An arginine sitting in a loop just after two isoleucines is the most distinctive residue of this site on an XRE family transcriptional regulator. Its side chain has both a positive charge and a flat face, and the site around it mixes hydrophobic, aromatic and charged residues.

Target sequence: MQTEDSQKVIKRFFEALRYLKDEKIIRGKQTFTRAHEINRWNMNTLEKDPSRDIFQAAWLTYLVNDYGVSATWLLTGRGDILLYKKDKSGTEGKK

Starting antibody Fv: VH: QVQLQQSGPRLVRPSQTLSLTCAISGDSISAVGASWSWIRQSPSRGLEWLGRTYLRVSWNNDYAVSVKSRITVNPDTSRNQFTLQLNSVTPEDTALYYCARQFGYLPASEFDYWGQGTLVTVSS VL: QSALTQPASVSGSPGQSITISCTGTSSDVGNLKLVSWYQQHPDKAPKVLLYDVDERPSGVSSRFSGSKSGNTASLTISGLQAEDQADYHCSSSASKNTSVFGGGTKLTVL

In silico complex, binder last:
Amino acid sequence: MQTEDSQKVIKRFFEALRYLKDEKIIRGKQTFTRAHEINRWNMNTLEKDPSRDIFQAAWLTYLVNDYGVSATWLLTGRGDILLYKKDKSGTEGKK
Amino acid sequence: QVQLQQSGPRLVRPSQTLSLTCAISGDSISAVGASWSWIRQSPSRGLEWLGRTYLRVSWNNDYAVSVKSRITVNPDTSRNQFTLQLNSVTPEDTALYYCARQFGYLPASEFDYWGQGTLVTVSS
Amino acid sequence: QSALTQPASVSGSPGQSITISCTGTSSDVGNLKLVSWYQQHPDKAPKVLLYDVDERPSGVSSRFSGSKSGNTASLTISGLQAEDQADYHCSSSASKNTSVFGGGTKLTVL
């Protein structure tokens, strides 16, 4: 069983996946699970019940390294969800 | 609409460096979730992926084993373009060269936008 | 000697269905998890027909469909038309974060 604070981190993990999909950076959770050989059934089960003992800390690292998701935001909910963002001129800046 | 425009010389002498440029419009070379590849095509080898560049934490490259010792793919963010450099060319490097955008980069998947192609001949 | 094997040629008559195979020949391509298919008319750049085995981009006819079984991916073209005469290429992700293409298949519409 995941602790309450761990469940909050897991919920932000799924919020990040939703954000990436809405921004058309990924096509869905399967983009992530295929890239990292994660069982999609386990991913769907965890999304419905974050208390399940399924989550791996490496999944946070994958979001940070693959897509520039903020580790601070994942762990605490503070700040912007992405460290990098695309602007209209094609320039990317870190936050 | 994403468009890729290629430029560079069409004749290169053996032992020299083949250099091509791909200019991007309608997207950013720094786009999260995209990678930028070079592919070549010849009658003897068909389509052959050569390498890519993409921004993930920092600029990264992946190269085909067959050319890894000779290839460099570089981004140019100020001009929104990327380049191919292939060193020490031989007549076996004669091919039609394409640049393309790939979706993703762990792993990269389909090539959804292609440049117009540049036929490069390596000959004395 | 491609890591992906395609038949060199296939043919069919208008209105028929044909299937083009793409078989992984080494562990480098795994189970063909991210297969894509390209159509190439003479003197043109390839154009993506399918990605992720069976997904169609906007604007691609539903006559093109894809499937995978084991180490073999398949492109099926139903209701064959004269404009389908072209070269067809498969592609897959491969080991060490590389990409590979099949040898290509020439489709002749009889």
């Amino acid at each position: 069983m995941q602790t309450e604070d761990s469940q909050k981190v897991i919920k932000r993990f799924f919020e990040a996946l939703r954000y990436l999909k809405d921004e058309k950076i990924i096509r869905g959770k399967q983009t992530f699970t295929r890239a990292h050989e994660i069982n999609r059934w386990n991913m769907n089960t965890l999304e419905k019940d974050p208390s399940r003992d399924i989550f791996q800390a490496a999944w946070l690292t994958y979001l940070v390294n693959d897509y520039g998701v903020s580790a601070t935001w994942l762990l605490t909910g503070r700040g912007d969800i992405l460290l990098y963002k695309k602007d209209k001129s094609g320039t990317e800046g870190k936050k | 609409q994403v468009q890729l425009q290629q430029s560079g010389p069409r004749l290169v002498r053996p032992s020299q460096t083949l250099s091509l440029t791909c200019a991007i419009s309608g997207d950013s070379i720094s786009a999260v979730g995209a990678s930028w590849s070079w592919i070549r095509q010849s009658p003897s080898r068909g389509l052959e992926w050569l390498g890519r560049t993409y921004l993930r934490v920092s600029w990264n490259n992946d190269y085909a084993v067959s050319v890894k010792s000779r290839i460099t793919v570089n981004p140019d963010t100020s001009r929104n373009q990327f380049t191919l450099q292939l060193n020490s060319v031989t007549p076996e490097d004669t091919a039609l060269y394409y640049c393309a955008r790939q979706f993703g980069y762990l792993p990269a998947s389909e090539f959804d936008y292609w440049g117009q192609g540049t036929l490069v001949t390596v000959s004395s | 000697q491609s890591a992906l094997t395609q038949p060199a040629s296939v043919s069919g008559s208008p209105g028929q269905s044909i299937t083009i195979s793409c078989t992984g020949t080494s562990s480098d391509v795994g189970n063909l998890k991210l297969v894509s298919w390209y159509q190439q008319h003479p003197d043109k750049a390839p154009k993506v027909l399918l990605y992720d085995v069976d997904e169609r981009p906007s604007g691609v006819s539903s006559r093109f469909s894809g499937s995978k079984s084991g180490n073999t991916a398949s492109l099926t073209i139903s209701g064959l038309q004269a404009e389908d005469q072209a070269d067809y290429h498969c592609s897959s992700s491969a080991s060490k974060n590389t990409s590979v293409f099949g040898g290509g298949t020439k489709l002749t519409v009889l």

All structures and binding effects described here were computed, and none was measured in a laboratory. Residues are numbered sequentially along each chain, without an antibody numbering scheme. Each mutant was compared with the baseline, meaning the best design up to that point. The first baseline was the starting Fv, which could not be placed reliably on the target.

The first mutant combined heavy-chain Val32→Ile and Leu55→His with light-chain Leu34→Gln, and predicted binding was weaker. The edits enlarged a CDR-H1 side chain and made two leucine positions polar. Neither design had a dependable pose, so contacts could not explain the loss.

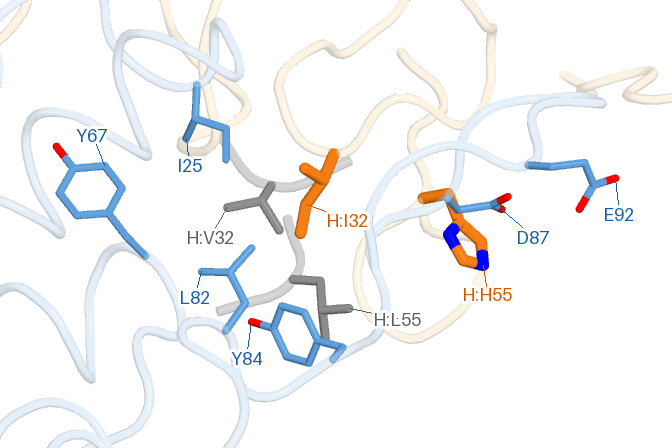
Heavy-chain Val32→Ile and Leu55→His near target Ile25, Tyr67 and Tyr84, with old side chains gray, new ones orange and target residues blue. These views use one predicted model apiece and draw its polar contacts as dashes; the text goes by what most predictions agree on, which may be fewer bonds.

Heavy-chain Tyr105→Gly and Glu110→Gly, made with light-chain Asp52→Ile, were predicted to destabilize the complex. Two new glycines may have loosened CDR-H3, and two negative charges were gone, but the binding mode remained unresolved. The starting Fv stayed the baseline.

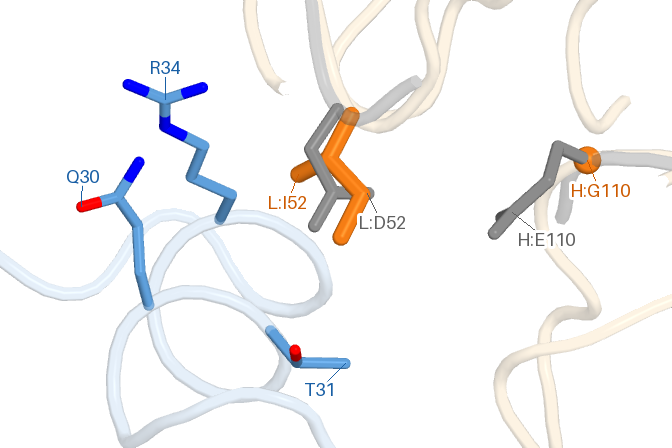
Light-chain Asp52→Ile and heavy-chain Glu110→Gly with target Gln30, Thr31 and Arg34, the old binder laid onto the new pose.

With heavy-chain Arg56→Met and light-chain Gly30→Lys and Tyr51→Asp, predicted binding was far stronger. A well-defined complex appeared, in which heavy-chain Met56 in CDR-H2 lay against target Asp66, Tyr67, Gly68 and Tyr84. Light-chain Asp51, a framework residue, formed a salt bridge with target Arg27, while light-chain Lys30 made no lasting contact. Flexible, uncharged methionine plausibly suited the two tyrosines better than arginine had, although its share of the gain could not be separated. All three edits were carried forward.

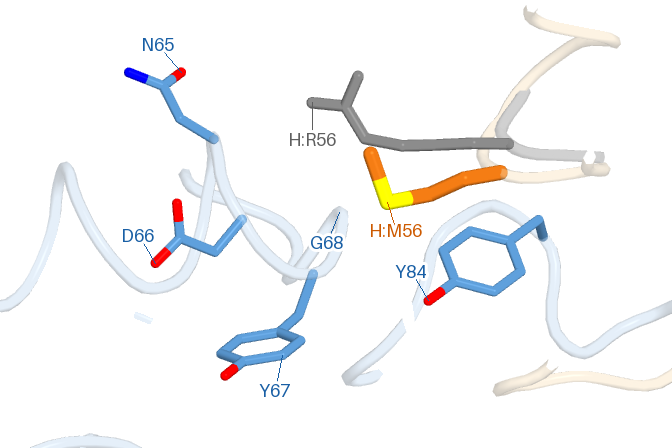
Heavy-chain Arg56→Met with target Asp66, Tyr67, Gly68 and Tyr84, the old binder laid onto the new pose.

A mutant bearing heavy-chain Met56→Phe and Leu106→Phe plus light-chain Asp51→Ser was predicted to bind much more weakly, and its placement became uncertain. In the baseline, both heavy-chain residues had touched target Asp66 and Tyr67, where two rigid rings may have been too bulky. Serine also lacked the charge that had paired with target Arg27.

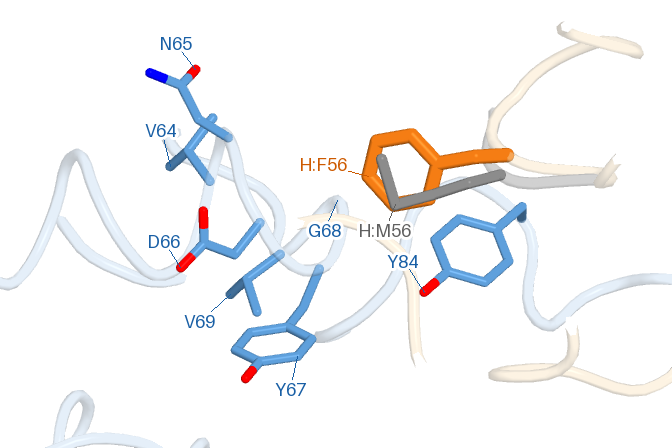
Heavy-chain Met56→Phe overlaid on the earlier pose, beside target Asp66, Tyr67, Gly68 and Tyr84.

Heavy-chain Met56→Trp and Phe103→Glu with light-chain Asp54→Gln weakened predicted binding sharply, leaving no credible pose. Heavy-chain Phe103 in CDR-H3 had covered the target loop from Lys24 to Arg27, and light-chain Asp54 in CDR-L2 had formed a salt bridge with target Arg34. Losing that ring and that charge could each have hurt, as could the bulk of tryptophan.

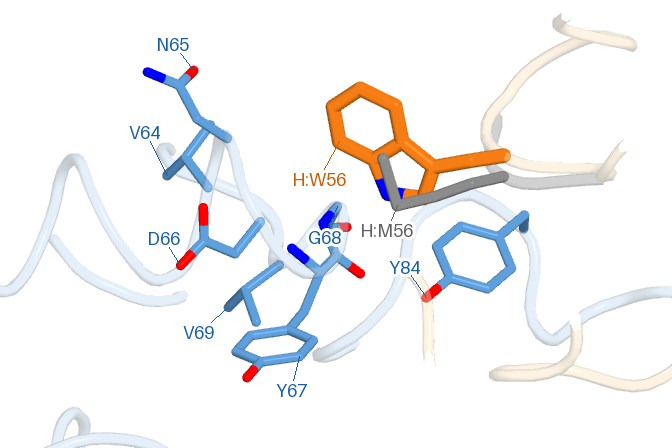
Heavy-chain Met56→Trp overlaid on the earlier pose, beside target Asp66, Tyr67 and Tyr84.

The light-chain edits Asn31→Gly, Asp51→Trp and Pro57→Ala were predicted to stabilize the complex. Light-chain position 51 gave up its salt bridge to target Arg27 and packed against that residue instead. A broad indole ring is a good partner for arginine's flat, cationic end, which may explain the gain. The other two positions had no persistent target contact before or after, though indirect effects were possible. This mutant became the baseline.

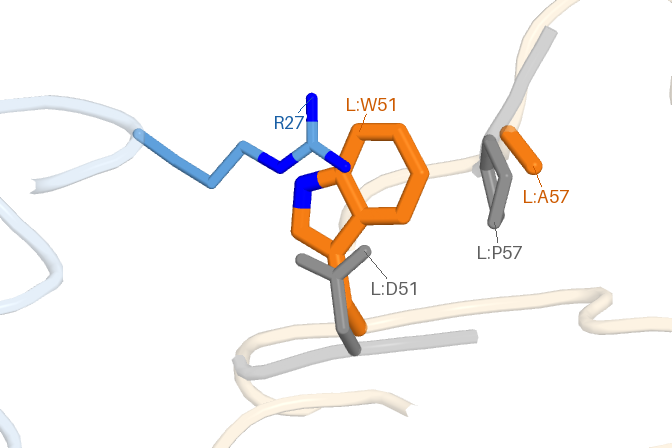
Light-chain Asp51→Trp and Pro57→Ala with target Arg27.

Predicted binding was far weaker after heavy-chain Met56→Arg and Glu110→Asp and light-chain Trp51→Tyr. The mutant, which could not be docked with confidence, put a charge back where methionine had met the target tyrosines and offered target Arg27 a smaller ring. Heavy-chain Glu110 had formed a salt bridge with that same arginine. Since aspartate kept the charge, the two reversions seemed the likelier causes.

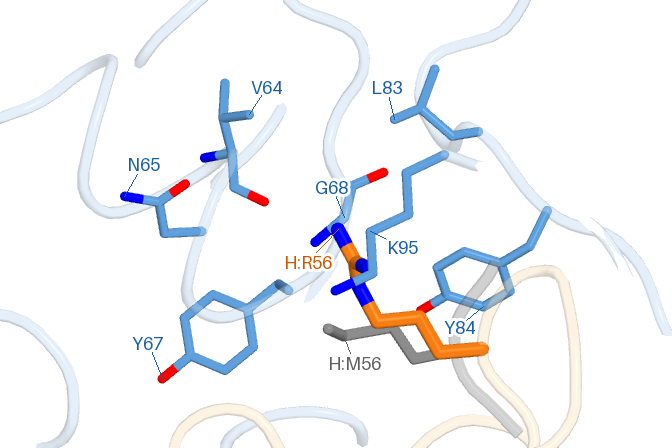
Heavy-chain Met56→Arg overlaid on the earlier pose, near target Tyr67, Gly68 and Tyr84.

Next came heavy-chain Ser30→Asp and Phe103→Gln with light-chain Trp51→Tyr, a set predicted to destabilize the complex greatly. Heavy-chain Ser30 had made no regular contact, whereas both aromatic residues had rested against target Arg27. Reducing the nonpolar surface around that target loop may be why no clear binding mode survived.

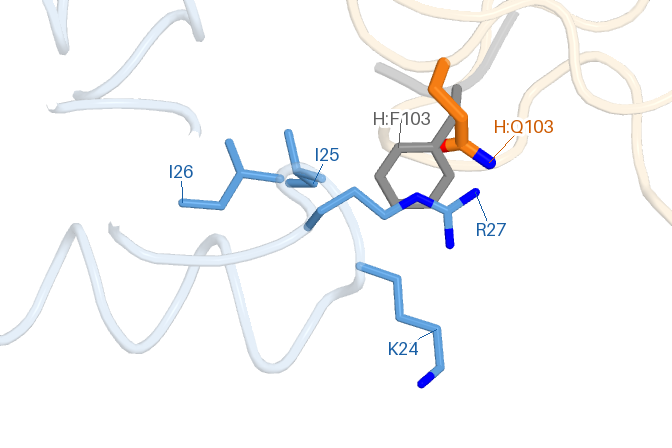
Heavy-chain Phe103→Gln overlaid on the earlier pose, with target Lys24, Ile25, Ile26 and Arg27.

The heavy-chain mutant with Ser30→Lys, Leu55→Phe and Met56→Leu was predicted to bind far more weakly and had no settled orientation. Heavy-chain Leu55 had only grazed target Tyr84, while its neighbor Met56 had fitted between that residue and target Asp66 to Gly68. Branched leucine may not have followed methionine's shape despite being hydrophobic too, or the added phenylalanine may have crowded the loop.

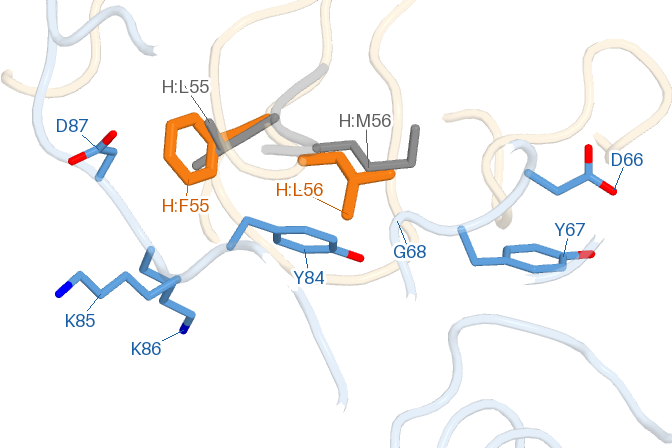
Heavy-chain Met56→Leu and Leu55→Phe overlaid on the earlier pose, near target Tyr67, Tyr84 and Lys85.

Heavy-chain Ser30→Glu, together with light-chain Lys33→Leu and Asp54→Asn, made predicted binding much weaker. Light-chain Lys33 in CDR-L1 had lain along target Ala35 and Glu37, where a positive charge was probably welcome. Asparagine kept roughly the shape of light-chain Asp54 but could not form its salt bridge to target Arg34. The new contacts were too uncertain to read.

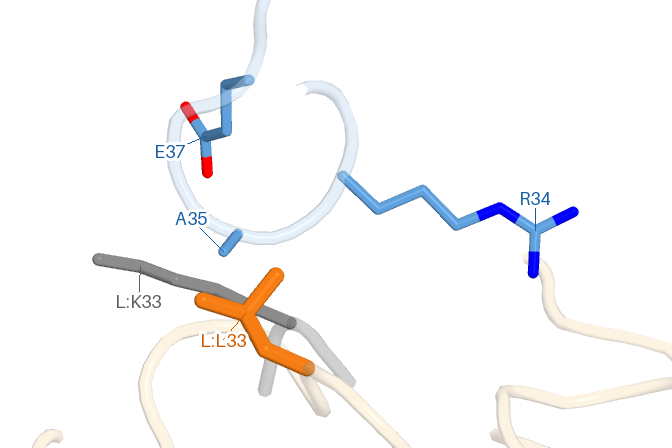
Light-chain Lys33→Leu with target Arg34, Ala35 and Glu37.

Light-chain Lys30→Gly, Gly31→Asn and Trp51→Tyr were predicted to destabilize the complex severely, and the defined pose disappeared. Of the replaced residues, only the tryptophan had steadily touched the target, at Arg27, making its loss the most direct explanation. Heavy-chain Met56 was still present, so it was evidently not enough to hold the modelled complex together.

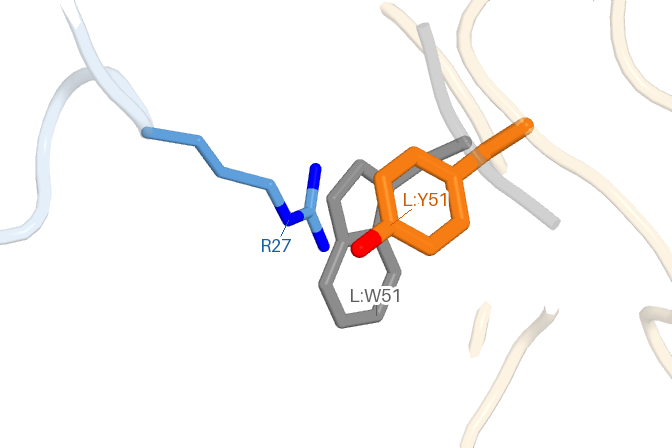
Light-chain Trp51→Tyr with target Arg27.

For heavy-chain Gly104→Ala with light-chain Lys33→Leu and Asp54→Ser, predicted binding was far weaker, with no trustworthy placement. Heavy-chain Gly104 had just brushed target Ile25, and a methyl group could have altered the CDR-H3 backbone. The light-chain edits again removed both charged residues facing the target stretch from Arg34 to Glu37.

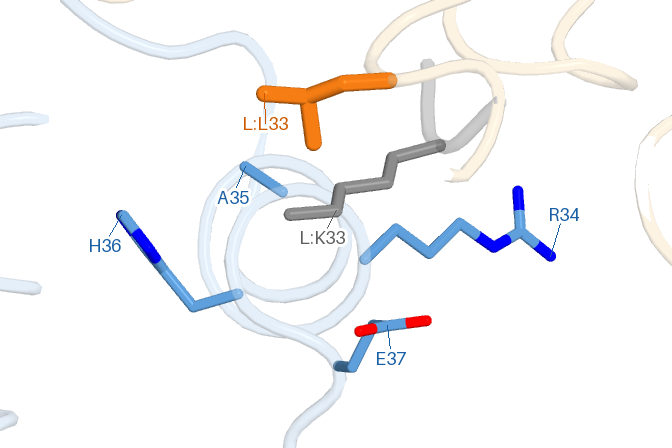
Light-chain Lys33→Leu overlaid on the earlier pose, beside target Arg34, Ala35, His36 and Glu37.

Combining heavy-chain Val32→Ala and Asn60→Trp with light-chain Asp54→Tyr gave a mutant predicted to bind much more weakly. Heavy-chain Val32 had nestled against target Ile25 and Tyr84, which alanine would cover less well, while heavy-chain Asn60 had no consistent contact. Tyrosine removed the charge opposite target Arg34. Without a reliable new pose, these costs remained inferences.

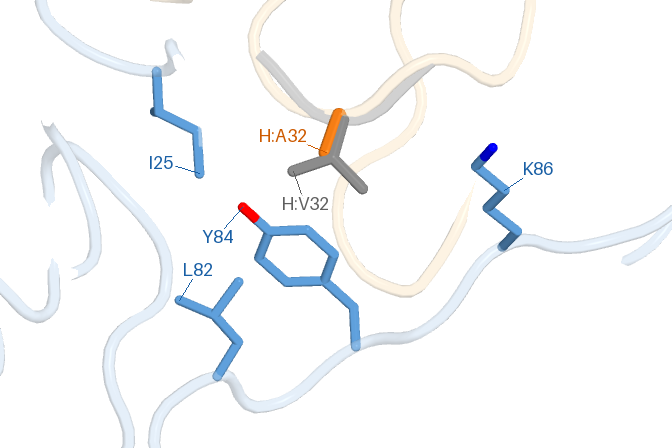
Heavy-chain Val32→Ala overlaid on the earlier pose, near target Ile25, Leu82 and Tyr84.

Within CDR-H3, heavy-chain Gly104→Tyr, Tyr105→Phe and Leu106→Ile were predicted to destabilize the complex greatly, leaving its geometry in doubt. Heavy-chain Tyr105 had contacted target Ile25, Tyr67 and Tyr84 and hydrogen-bonded to the last of these. Phenylalanine lacked the hydroxyl that probably made that bond, but the new bulk and shifted branching on either side could also have disturbed the loop.

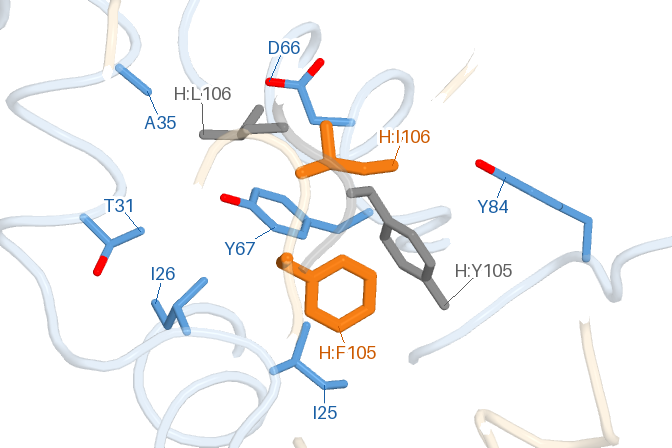
Heavy-chain Tyr105→Phe and Leu106→Ile with target Ile25, Asp66, Tyr67 and Tyr84.

With heavy-chain Ser35→Thr and Glu110→Asp and light-chain Ser93→Ala, the Fv was predicted to bind more tightly. Heavy-chain Asp110 kept the salt bridge to target Arg27, and the other two positions had no sustained target contact in either design. A shorter acid may have held the bridge with less flexibility, but the contacts alone did not explain the gain. These edits joined the baseline.

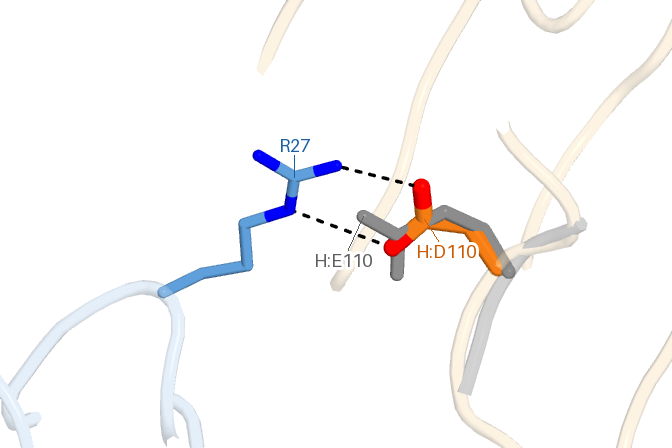
Heavy-chain Glu110→Asp with target Arg27.

Predicted binding became far weaker with heavy-chain Phe103→Pro, Tyr105→Phe and Asp110→Thr. Together they removed the ring lying on target Lys24, Ile26 and Arg27, the hydroxyl near target Tyr84, and an acid paired with target Arg27. Proline may also have bent CDR-H3, and no convincing complex emerged.

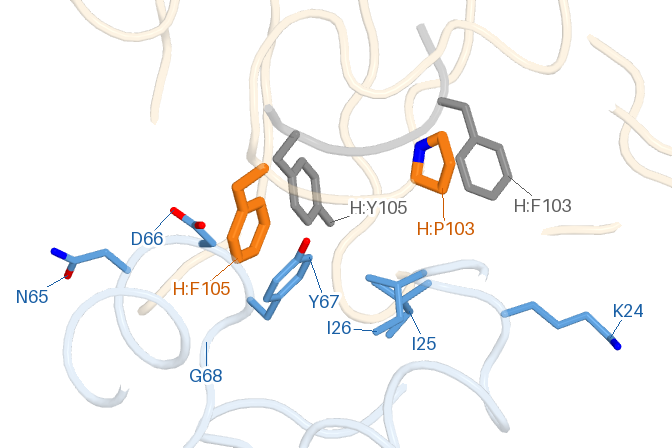
Heavy-chain Tyr105→Phe and Phe103→Pro with target Lys24, Ile25, Ile26 and Tyr67.

A mutant with heavy-chain Val32→Pro and Phe103→Tyr and light-chain Asp54→Ser was predicted to bind much more weakly and could not be positioned reliably. Heavy-chain Val32 had touched target Ile25, Tyr84 and Lys85, and proline may have reshaped its loop. The tyrosine added a hydroxyl that the target loop might not have accommodated, while serine gave up the salt bridge to target Arg34.

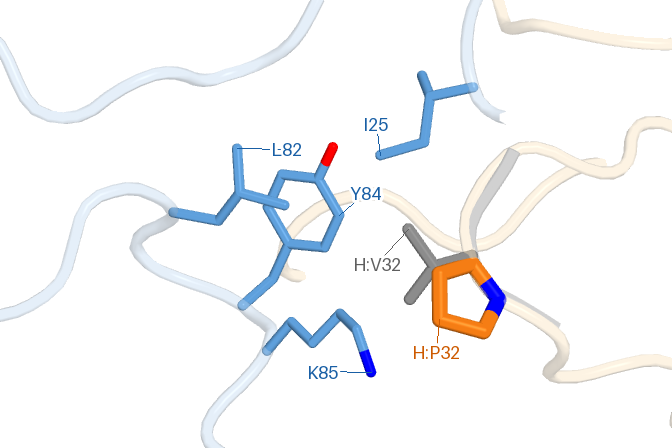
Heavy-chain Val32→Pro overlaid on the earlier pose, near target Ile25, Tyr84 and Lys85.

The best design overall carried heavy-chain Ser35→Thr, Arg56→Met and Glu110→Asp, with light-chain Gly30→Lys, Asn31→Gly, Tyr51→Trp, Pro57→Ala and Ser93→Ala. It had a confidently modelled interface and was predicted to bind far more tightly than the starting Fv.

Final sequence: VH: QVQLQQSGPRLVRPSQTLSLTCAISGDSISAVGATWSWIRQSPSRGLEWLGRTYLMVSWNNDYAVSVKSRITVNPDTSRNQFTLQLNSVTPEDTALYYCARQFGYLPASDFDYWGQGTLVTVSS VL: QSALTQPASVSGSPGQSITISCTGTSSDVKGLKLVSWYQQHPDKAPKVLLWDVDERASGVSSRFSGSKSGNTASLTISGLQAEDQADYHCSSAASKNTSVFGGGTKLTVL

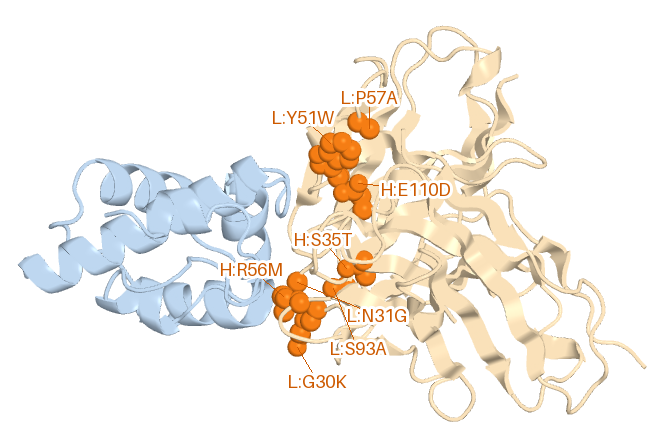
The whole final complex, with the target pale blue, the binder pale orange and side chains that differ from the start as orange spheres.

The predictions favored surrounding target Arg27 with both acids and aromatic rings: heavy-chain Asp110 and Asp112 for salt bridges, and heavy-chain Phe103 and light-chain Trp51 for packing. Around target Ile25, Tyr67 and Tyr84, they favored moderately sized hydrophobic side chains at heavy-chain Val32, Met56, Val57 and Leu106, plus the hydrogen-bonding ring of heavy-chain Tyr105. Along target Thr31 to Glu37, they favored an acid at light-chain position 54 opposite target Arg34, supported by hydrogen bonds from light-chain Asp52 and packing from light-chain Lys33, Leu34 and Val53.

The predictions went against mutants that put an aromatic, branched or charged residue in place of heavy-chain Met56, returned light-chain Trp51 to tyrosine, neutralized light-chain Lys33 or Asp54, or altered heavy-chain Val32 or Phe103 through Leu106. Because edits always came in groups, these were patterns and did not establish any single residue's effect. Heavy-chain Glu110→Asp, after all, appeared both in a mutant with far weaker predicted binding and in the best design.